Biochemist: What are the two chains?

Structural biologist: The target is DNA polymerase V from Enterobacteriaceae, possibly just one domain of it. The binder is a nanobody, numbered straight along its chain rather than by an antibody scheme.

Target sequence: MPRKSEVGAAFRAAIELNPKGYKCLRTTDFVRELRARNWPFNNSDANAWIRRYQPDFVDKTEGEGDNRYWILRNMGRVH
Starting nanobody sequence: EVQLVESGGGLVQPGGSLRLSCAASGVTFRIEVMGWFRQAPGKGREFVATHKLSGVLVRTNYADSVKGRFTISRDNAGNSVYLQMNSLRAEDTAVYYCLFLNTSENSDEALALYWGQGTQVTVSS

Predicted structure:
């Protein structure tokens, strides 16, 4: 059972940069990082956590399914 | 203070090769996301490549314009990232900037993006 900081650490560990320079992640990468920390979230649990605790990340998925593509809202130029 | 220092730029003929290096210093955490952008004269910064390495994730991404010619890599033991540039073309002429993304820390600096000062690459006959 991870502490709140451990779930946040797993979330940050899943973040990468996409070719447009936006900070992003896939749900399955977040789940993989959580499982490495002995927390067996499924994709639904991970998505719910992102919606609740990371509201600046927007679901930009172009399709169905629970492996969502989350992009940090661009509030200005990437610089 | 976090600092990124690029090196390895220079003048090279078309078809030639260069290897860029970037060393991070002043970092108190493991760097998991590193990459390269470039800026040609009169243009905005353009994505070149990124490298993601966490405890369980390894991924590289490349701009379409450099796929098959450029290879990003990192030092397994350190906070250095490299860009091997082969089959260079005139359009690769740019200042190349190293970057990293802070993914490991407290809310004050979470998701901060750090840039180097750049190294010039000139491809000319």
């Amino acid at each position: 059972m991870p502490r709140k900081s451990e779930v946040g650490a797993a979330f940050r560990a899943a973040i990468e940069l996409n070719p447009k320079g936006y900070k992003c992640l896939r749900t399955t990468d977040f789940v993989r990082e959580l499982r490495a920390r002995n927390w067996p979230f499924n994709n639904s649990d991970a998505n719910a956590w992102i919606r609740r605790y990371q509201p600046d990340f927007v679901d930009k998925t172009e399709g169905e399914g629970d492996n969502r593509y989350w992009i940090l809202r661009n509030m200005g130029r990437v610089h | 203070e976090v600092q990124l220092v690029e090196s390895g730029g220079g003048l090279v003929q078309p078809g030639g090769s260069l290897r860029l290096s970037c060393a991070a210093s002043g970092v108190t955490f493991r760097i998991e996301v590193m990459g390269w952008f470039r800026q040609a004269p009169g243009k905005g910064r353009e994505f070149v490549a990124t490298h993601k390495l966490s405890g369980v994730l390894v991924r590289t991404n490349y701009a379409d314009s450099v796929k098959g010619r450029f290879t990003i890599s990192r030092d397994n033991a350190g906070n250095s990232v490299y860009l091997q540039m082969n089959s260079l073309r005139a359009e690769d002429t740019a200042v190349y900037y190293c970057l990293f993304l802070n993914t490991s820390e407290n809310s004050d600096e979470a998701l901060a993006l750090y840039w180097g000062q750049g190294t010039q690459v000139t491809v000319s006959s």

Structures and outcomes alike are computed, not measured: each mutant is judged by how confidently a prediction model places its interface.

Biochemist: What does the site look like?

Structural biologist: It has a greasy strand residue, L17, beside K23, and a charged helix carrying D29, R32, E33, A36 and R37. In the starting model, the binder's V33, L101 and L113 cover L17. Its K52 side chain hydrogen-bonds to the backbone of A13 and I15, R59 forms salt bridges with E16 and D29, and V56 and L57 lie against the charged helix. A mutant becomes the parent sequence only if it comes out ahead.

Biochemist: Start with V33F+K52G, in CDR1 and CDR2. What happens?

Structural biologist: The pair is predicted to be strongly damaging, so the parent sequence stays. V33 covers L17 and K52 holds the A13–I15 backbone, but the mutant has no trustworthy pose to compare. Glycine has no side chain to replace lysine's hydrogen bonds, which may contribute; the larger F33 could matter too.

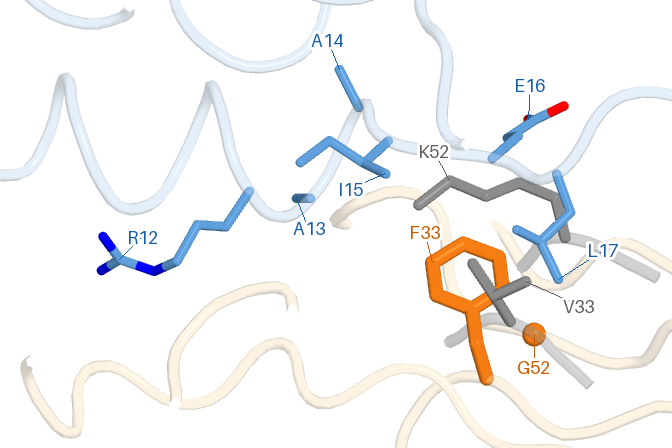
V33F+K52G, with the old side chains in gray, the new ones in orange and target residues including A13, I15 and L17 in blue. In every panel, a dashed line is a polar contact in that particular model; the text follows the consensus of the predictions, so the two can differ.

Biochemist: Next, R59Y in CDR2 with L101N in CDR3?

Structural biologist: This mutant falls far behind in the prediction, and the parent sequence is kept. R59 pairs with E16 and D29, while L101 covers L17 and K23. Tyrosine carries no positive charge for those acids, and asparagine is less greasy than leucine. Either loss could contribute, but the new pose is too uncertain to read.

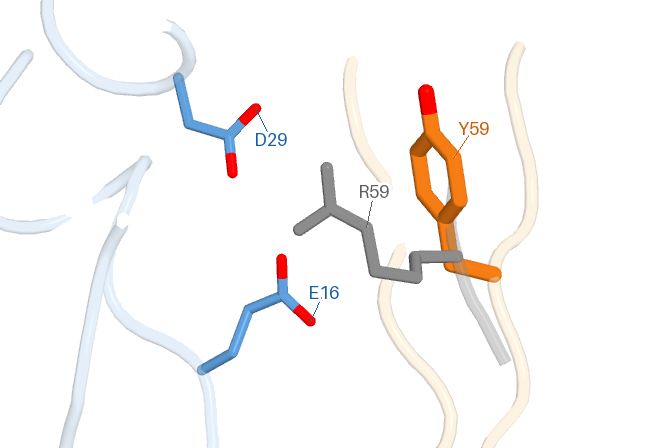
R59Y, shown with target residues E16 and D29.

Biochemist: And G55N in CDR2 with L113D in CDR3?

Structural biologist: That mutant comes out ahead in the prediction and becomes the parent sequence. L113 sat on L17; D113 instead forms a salt bridge with K23, a plausible benefit from opposite charges. N55 finds no steady partner. F37 gains contact with G21, while K52 loses A14. The changes were made together, so the credit can't be divided.

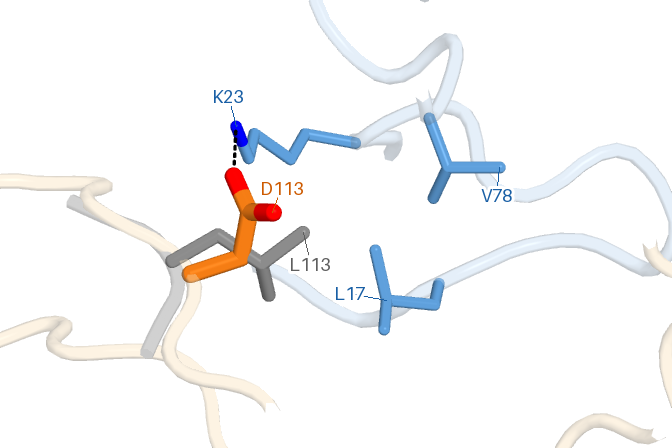
L113D, shown with target residues L17, K23 and V78.

Biochemist: On that background, what about V33L+E105D, in CDR1 and CDR3?

Structural biologist: It is predicted to destabilize the complex, so neither change is carried forward. L33 keeps L17 and adds E16; D105 swaps a contact with A9 for K4 and a salt bridge with R12. Yet L57 loses D29 and L101 loses L17. Those losses may outweigh the gains.

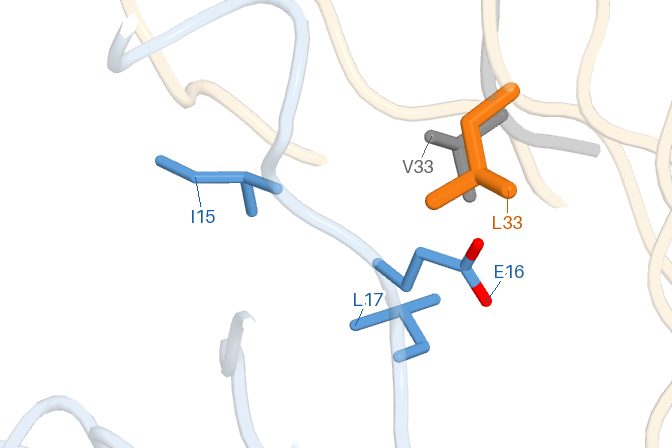
V33L, shown with target residues I15, E16 and L17.

Biochemist: L57K in CDR2 and S104D in CDR3 both add charge. How do they fare?

Structural biologist: They come out far behind, and the parent sequence stands. L57 lies against D29, R32 and E33, while S104 only grazes R12. Lysine could attract the two acids but repel R32, and aspartate should suit R12. Simple charge matching therefore doesn't explain the result, and there is no dependable pose to help.

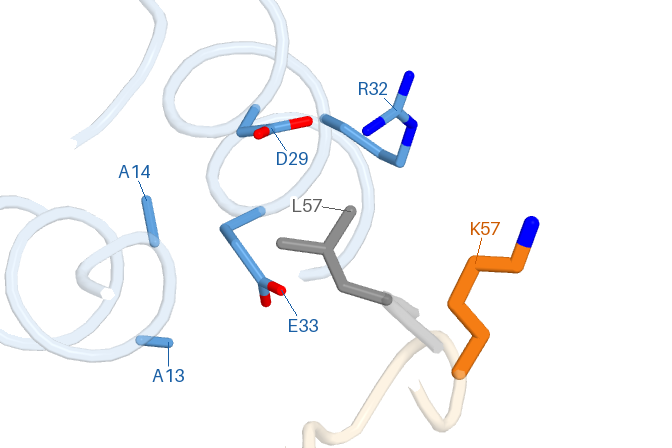
L57K, shown with target residues A13, A14, D29, R32 and E33.

Biochemist: Then R59G+L101E, again one change in CDR2 and one in CDR3?

Structural biologist: Strongly damaging, according to the prediction; the parent sequence is unchanged. Glycine cannot replace R59's salt bridges with E16 and D29, a likely part of the problem. E101 might have attracted K23, but it would also put charge where leucine covered L17. The model offers no firm placement for either.

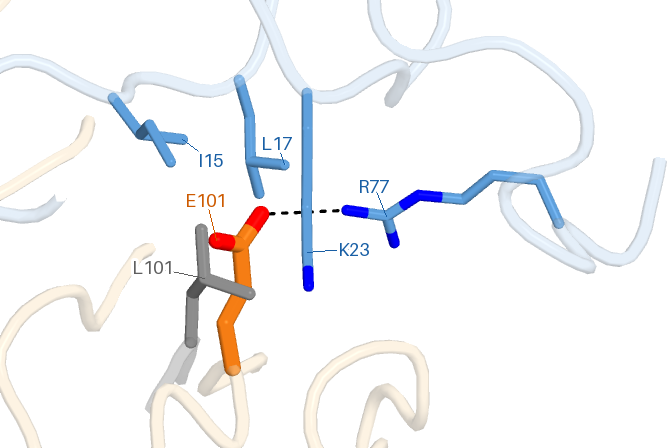
L101E, shown with target residues I15, L17, K23 and R77.

Biochemist: What if L57K is paired with K52L, both in CDR2?

Structural biologist: The mutant is again far behind, and the parent sequence remains. Leucine's side chain cannot make K52's hydrogen bonds to the backbone of A13 and I15, which may hurt. K57 would again face D29, R32 and E33, but the pose is too unsure to say how.

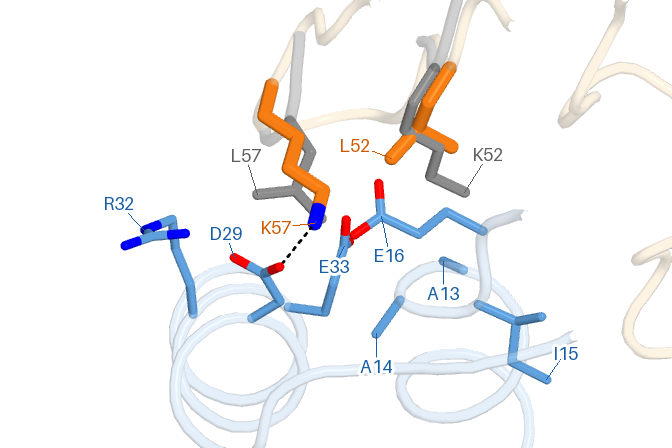
K52L+L57K, shown with target residues including A13, I15, D29, R32 and E33.

Biochemist: K52F, with L99D in CDR3?

Structural biologist: This pair is predicted to destabilize the complex severely, so it is dropped. Phenylalanine also lacks a side chain that can hydrogen-bond to the A13 and I15 backbone, and D99 puts a charge where L99 met greasy L17. Both are plausible costs, though no reliable new contacts can be listed.

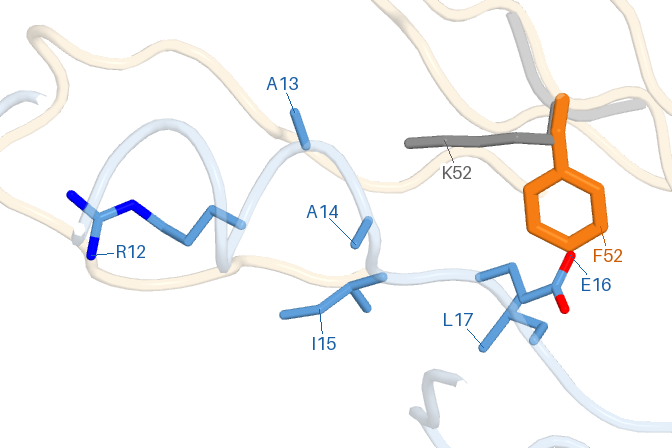
K52F laid onto the earlier design's pose, with target residues including A13, I15, E16 and L17.

Biochemist: How about a neutral polar residue at 57: L57Q, with E105V in CDR3?

Structural biologist: It comes out behind, though not drastically, and the parent sequence stays. Q57 keeps D29 and gains hydrogen bonds to R32 and E33. Meanwhile V105 trades A9 for a light touch on R12, and L99 loses L17. The lost greasy contacts may cost more than the new hydrogen bonds return.

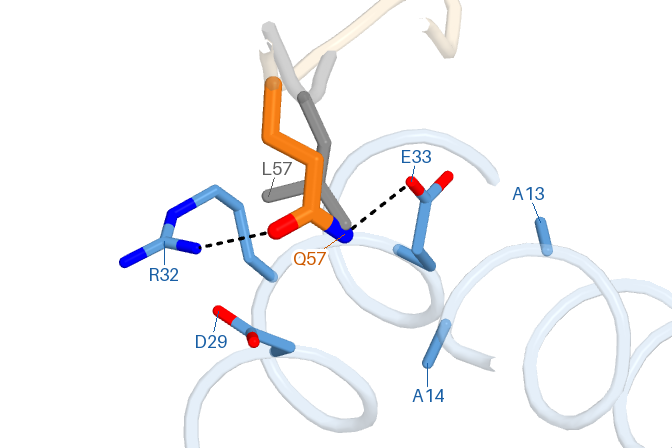
L57Q, shown with target residues A13, A14, D29, R32 and E33.

Biochemist: S54D in CDR2 with E105Q in CDR3?

Structural biologist: Predicted to be very damaging, so the parent sequence holds. S54 hydrogen-bonds to E33, and an aspartate there would probably meet repulsion from that acid. E105 rests on A9; what Q105 does is unclear, because the model doesn't settle on a pose.

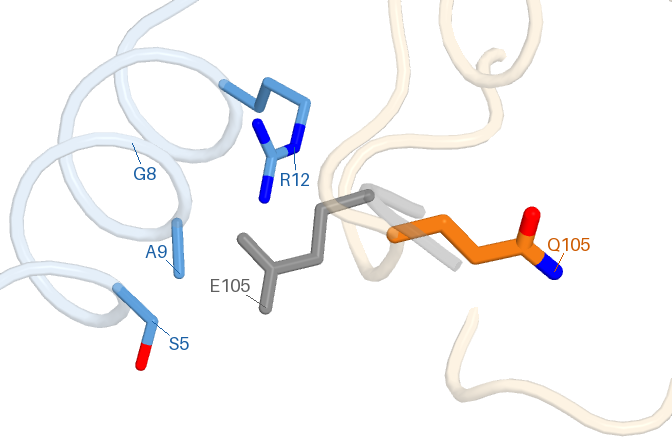
E105Q, shown with target residues S5, G8, A9 and R12.

Biochemist: R59L+L111I looks gentler, at least in CDR3. What is the outcome?

Structural biologist: A large step backward in the prediction; neither change is kept. L59 cannot form salt bridges with E16 and D29, a likely cost. L111 meets I15 and F57 and makes a backbone hydrogen bond to K23. Isoleucine is similarly greasy but shaped differently, and without a confident pose its share is unknown.

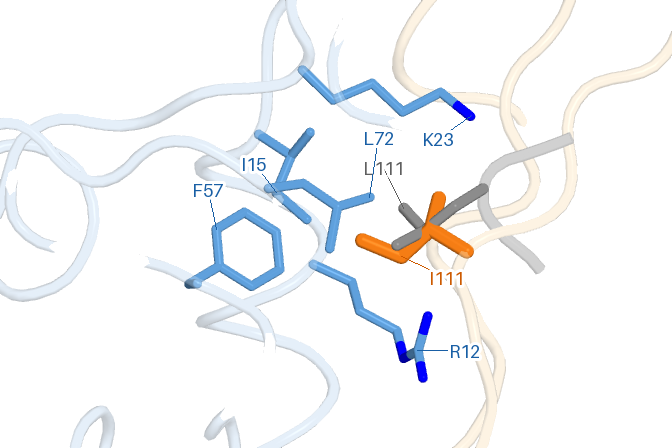
L111I, shown with target residues I15, K23, F57 and others nearby.

Biochemist: E32L in CDR1 with T103E in CDR3?

Structural biologist: There is essentially no predicted change, so the parent sequence stays. L32 settles on A13, which E32 only brushed, but E103 loses T103's contact with R12. S107 gains a backbone hydrogen bond to R12. Gains and losses may simply offset each other.

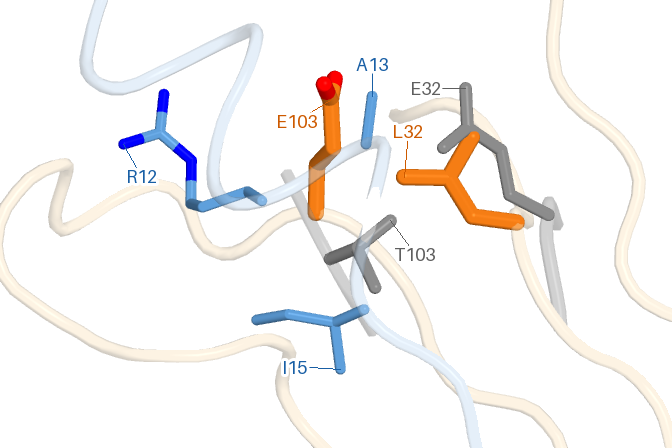
E32L+T103E, shown with target residues R12, A13 and I15.

Biochemist: V56I adds only a little bulk in CDR2, and S104G trims CDR3. Does the mutant hold up?

Structural biologist: No, it falls far behind, and the parent sequence is retained. Oddly, I56 still meets R32 and E33, G104 still grazes R12, and K52 even gains E16. These contacts do not explain the drop.

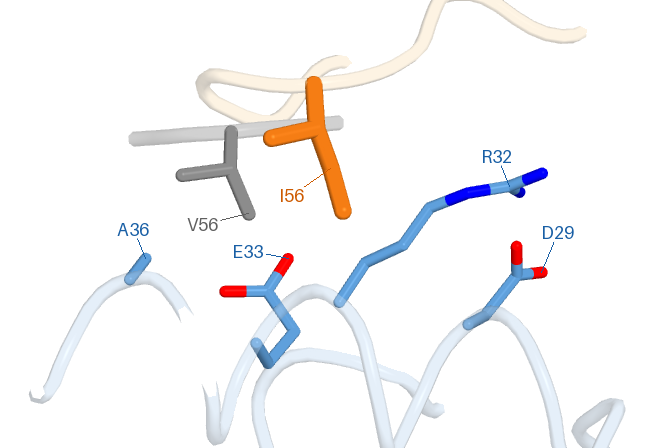
V56I, shown with target residues D29, R32, E33 and A36.

Biochemist: T50F+V56Q, both in CDR2?

Structural biologist: Also strongly damaging in the prediction, leaving the parent sequence as it was. F50 covers E16 and L17, where T50 barely reached L17, but Q56 loses V56's hold on R32 and E33. The whole pose shifts: F37 and F47 gain L17, while V33 loses it, K52 loses its I15 hydrogen bond and L57 loses D29. The bulky ring may force that rearrangement.

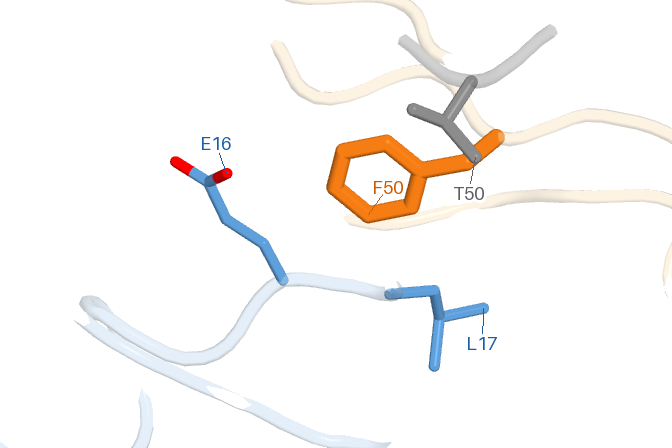
T50F, shown with target residues E16 and L17.

Biochemist: Now N55R+L57I, still in CDR2?

Structural biologist: This mutant is predicted to stabilize the complex, and both changes enter the parent sequence. R55 reaches A36, where N55 had no steady contact, despite sitting near like-charged R37. I57 keeps D29 and E33 but drops R32. V56 gains a backbone hydrogen bond to R32, F37 meets V78 and W115 meets H79. The wider contact may help, but the two changes aren't separated.

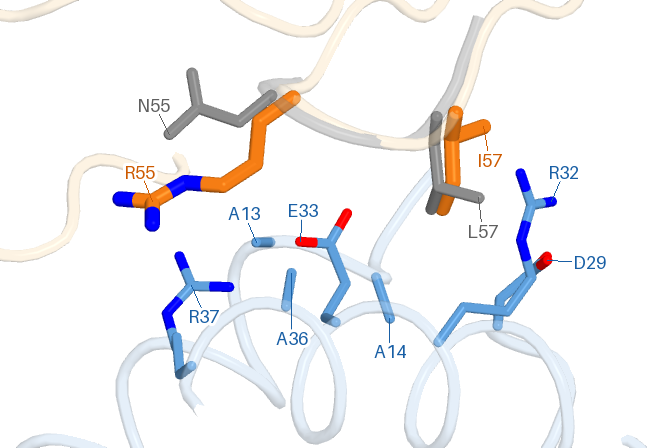
N55R+L57I, shown with target residues including D29, R32, E33, A36 and R37.

Biochemist: With isoleucine now at 57, what do I57R and D113S do?

Structural biologist: They come out far behind, so I57 and D113 remain. R57 forms a salt bridge with D29 but crowds like-charged R32. S113 keeps only a hydrogen bond to K23 in place of D113's salt bridge. V56 also loses its backbone bond to R32, and F37 loses V78. Repulsion at 57 and weaker pairing at 113 are both plausible causes.

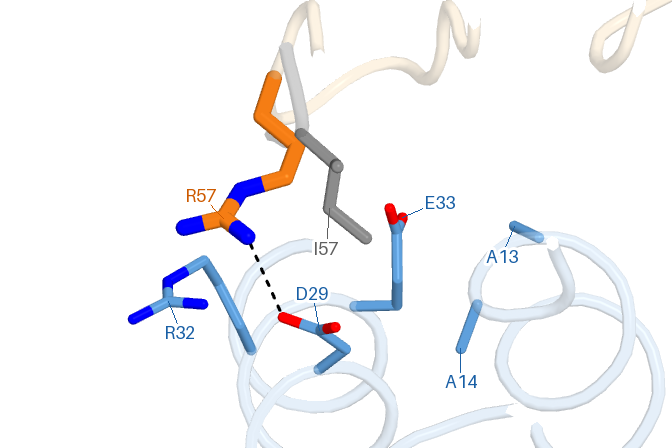
I57R, shown with target residues A13, A14, D29, R32 and E33.

Biochemist: And R55G, with E105D tried again?

Structural biologist: It is predicted to be damaging, though less severely, and the parent sequence keeps R55 and E105. G55 gives up A36 for a faint touch on E33. D105 loses A9 and the backbone bond to R12, while F37 and W115 lose their contacts with V78 and H79. The shorter side chains may simply reach less of the target.

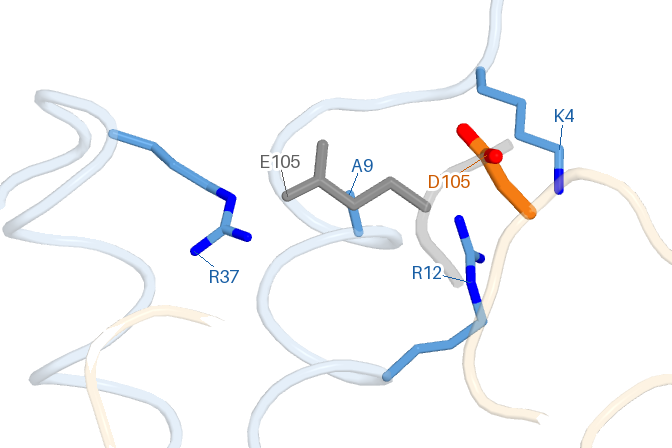
E105D, shown with target residues K4, A9, R12 and R37.

Biochemist: Last, K52H in CDR2 with E109G in CDR3?

Structural biologist: The pair is predicted to be advantageous and is carried forward. H52 keeps the hydrogen bond to the A13 backbone, loses the one to I15, and adds contact with A14 and a hydrogen bond to E16. That fits a side chain both polar and aromatic. Position 109 has no steady contact before or after, so its contribution can't be read.

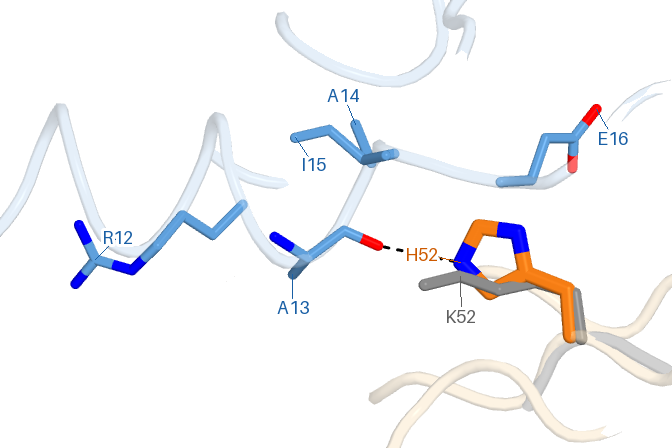
K52H, shown with target residues R12, A13, A14, I15 and E16.

Biochemist: So which sequence is best overall?

Structural biologist: This last mutant, with a large predicted gain over the start. It carries K52H, G55R, L57I, E109G and L113D. Real binding remains unknown.

Final nanobody sequence: EVQLVESGGGLVQPGGSLRLSCAASGVTFRIEVMGWFRQAPGKGREFVATHHLSRVIVRTNYADSVKGRFTISRDNAGNSVYLQMNSLRAEDTAVYYCLFLNTSENSDGALADYWGQGTQVTVSS

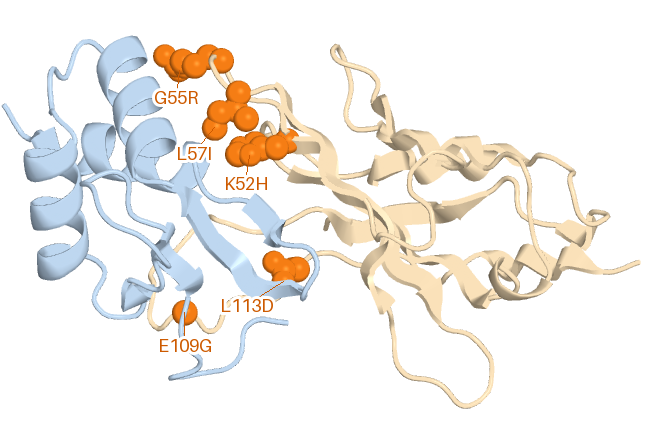
The whole final complex, with the target pale blue, the binder pale orange and the side chains that differ from the start as orange spheres.

Biochemist: What, then, does this target want from a binder?

Structural biologist: The predictions favor a polar side chain at 52 that can hydrogen-bond to the A13 backbone: lysine serves and histidine is in the best design, while glycine, leucine and phenylalanine all appear in failed pairs. At 59, they favor keeping arginine for E16 and D29; tyrosine, glycine and leucine each came in damaging pairs.

At 57, a greasy residue facing D29 looks safest, since lysine, arginine and glutamine all sat in mutants that fell behind. At 56, valine is best left alone, though the isoleucine result is unexplained. Arginine at 55 offers reach toward A36, and S54 suits E33 better than another acid is likely to.

In CDR3, an acid at 113 suits K23, and leucine at 101 is worth keeping near K23 and the E16–L17 strand. Avoid adding positive charge beside R32 or negative charge beside E33, and don't count on a new salt bridge or hydrogen bond to repay lost greasy contact. Nearly all of this comes from paired changes, so each position's share remains tentative.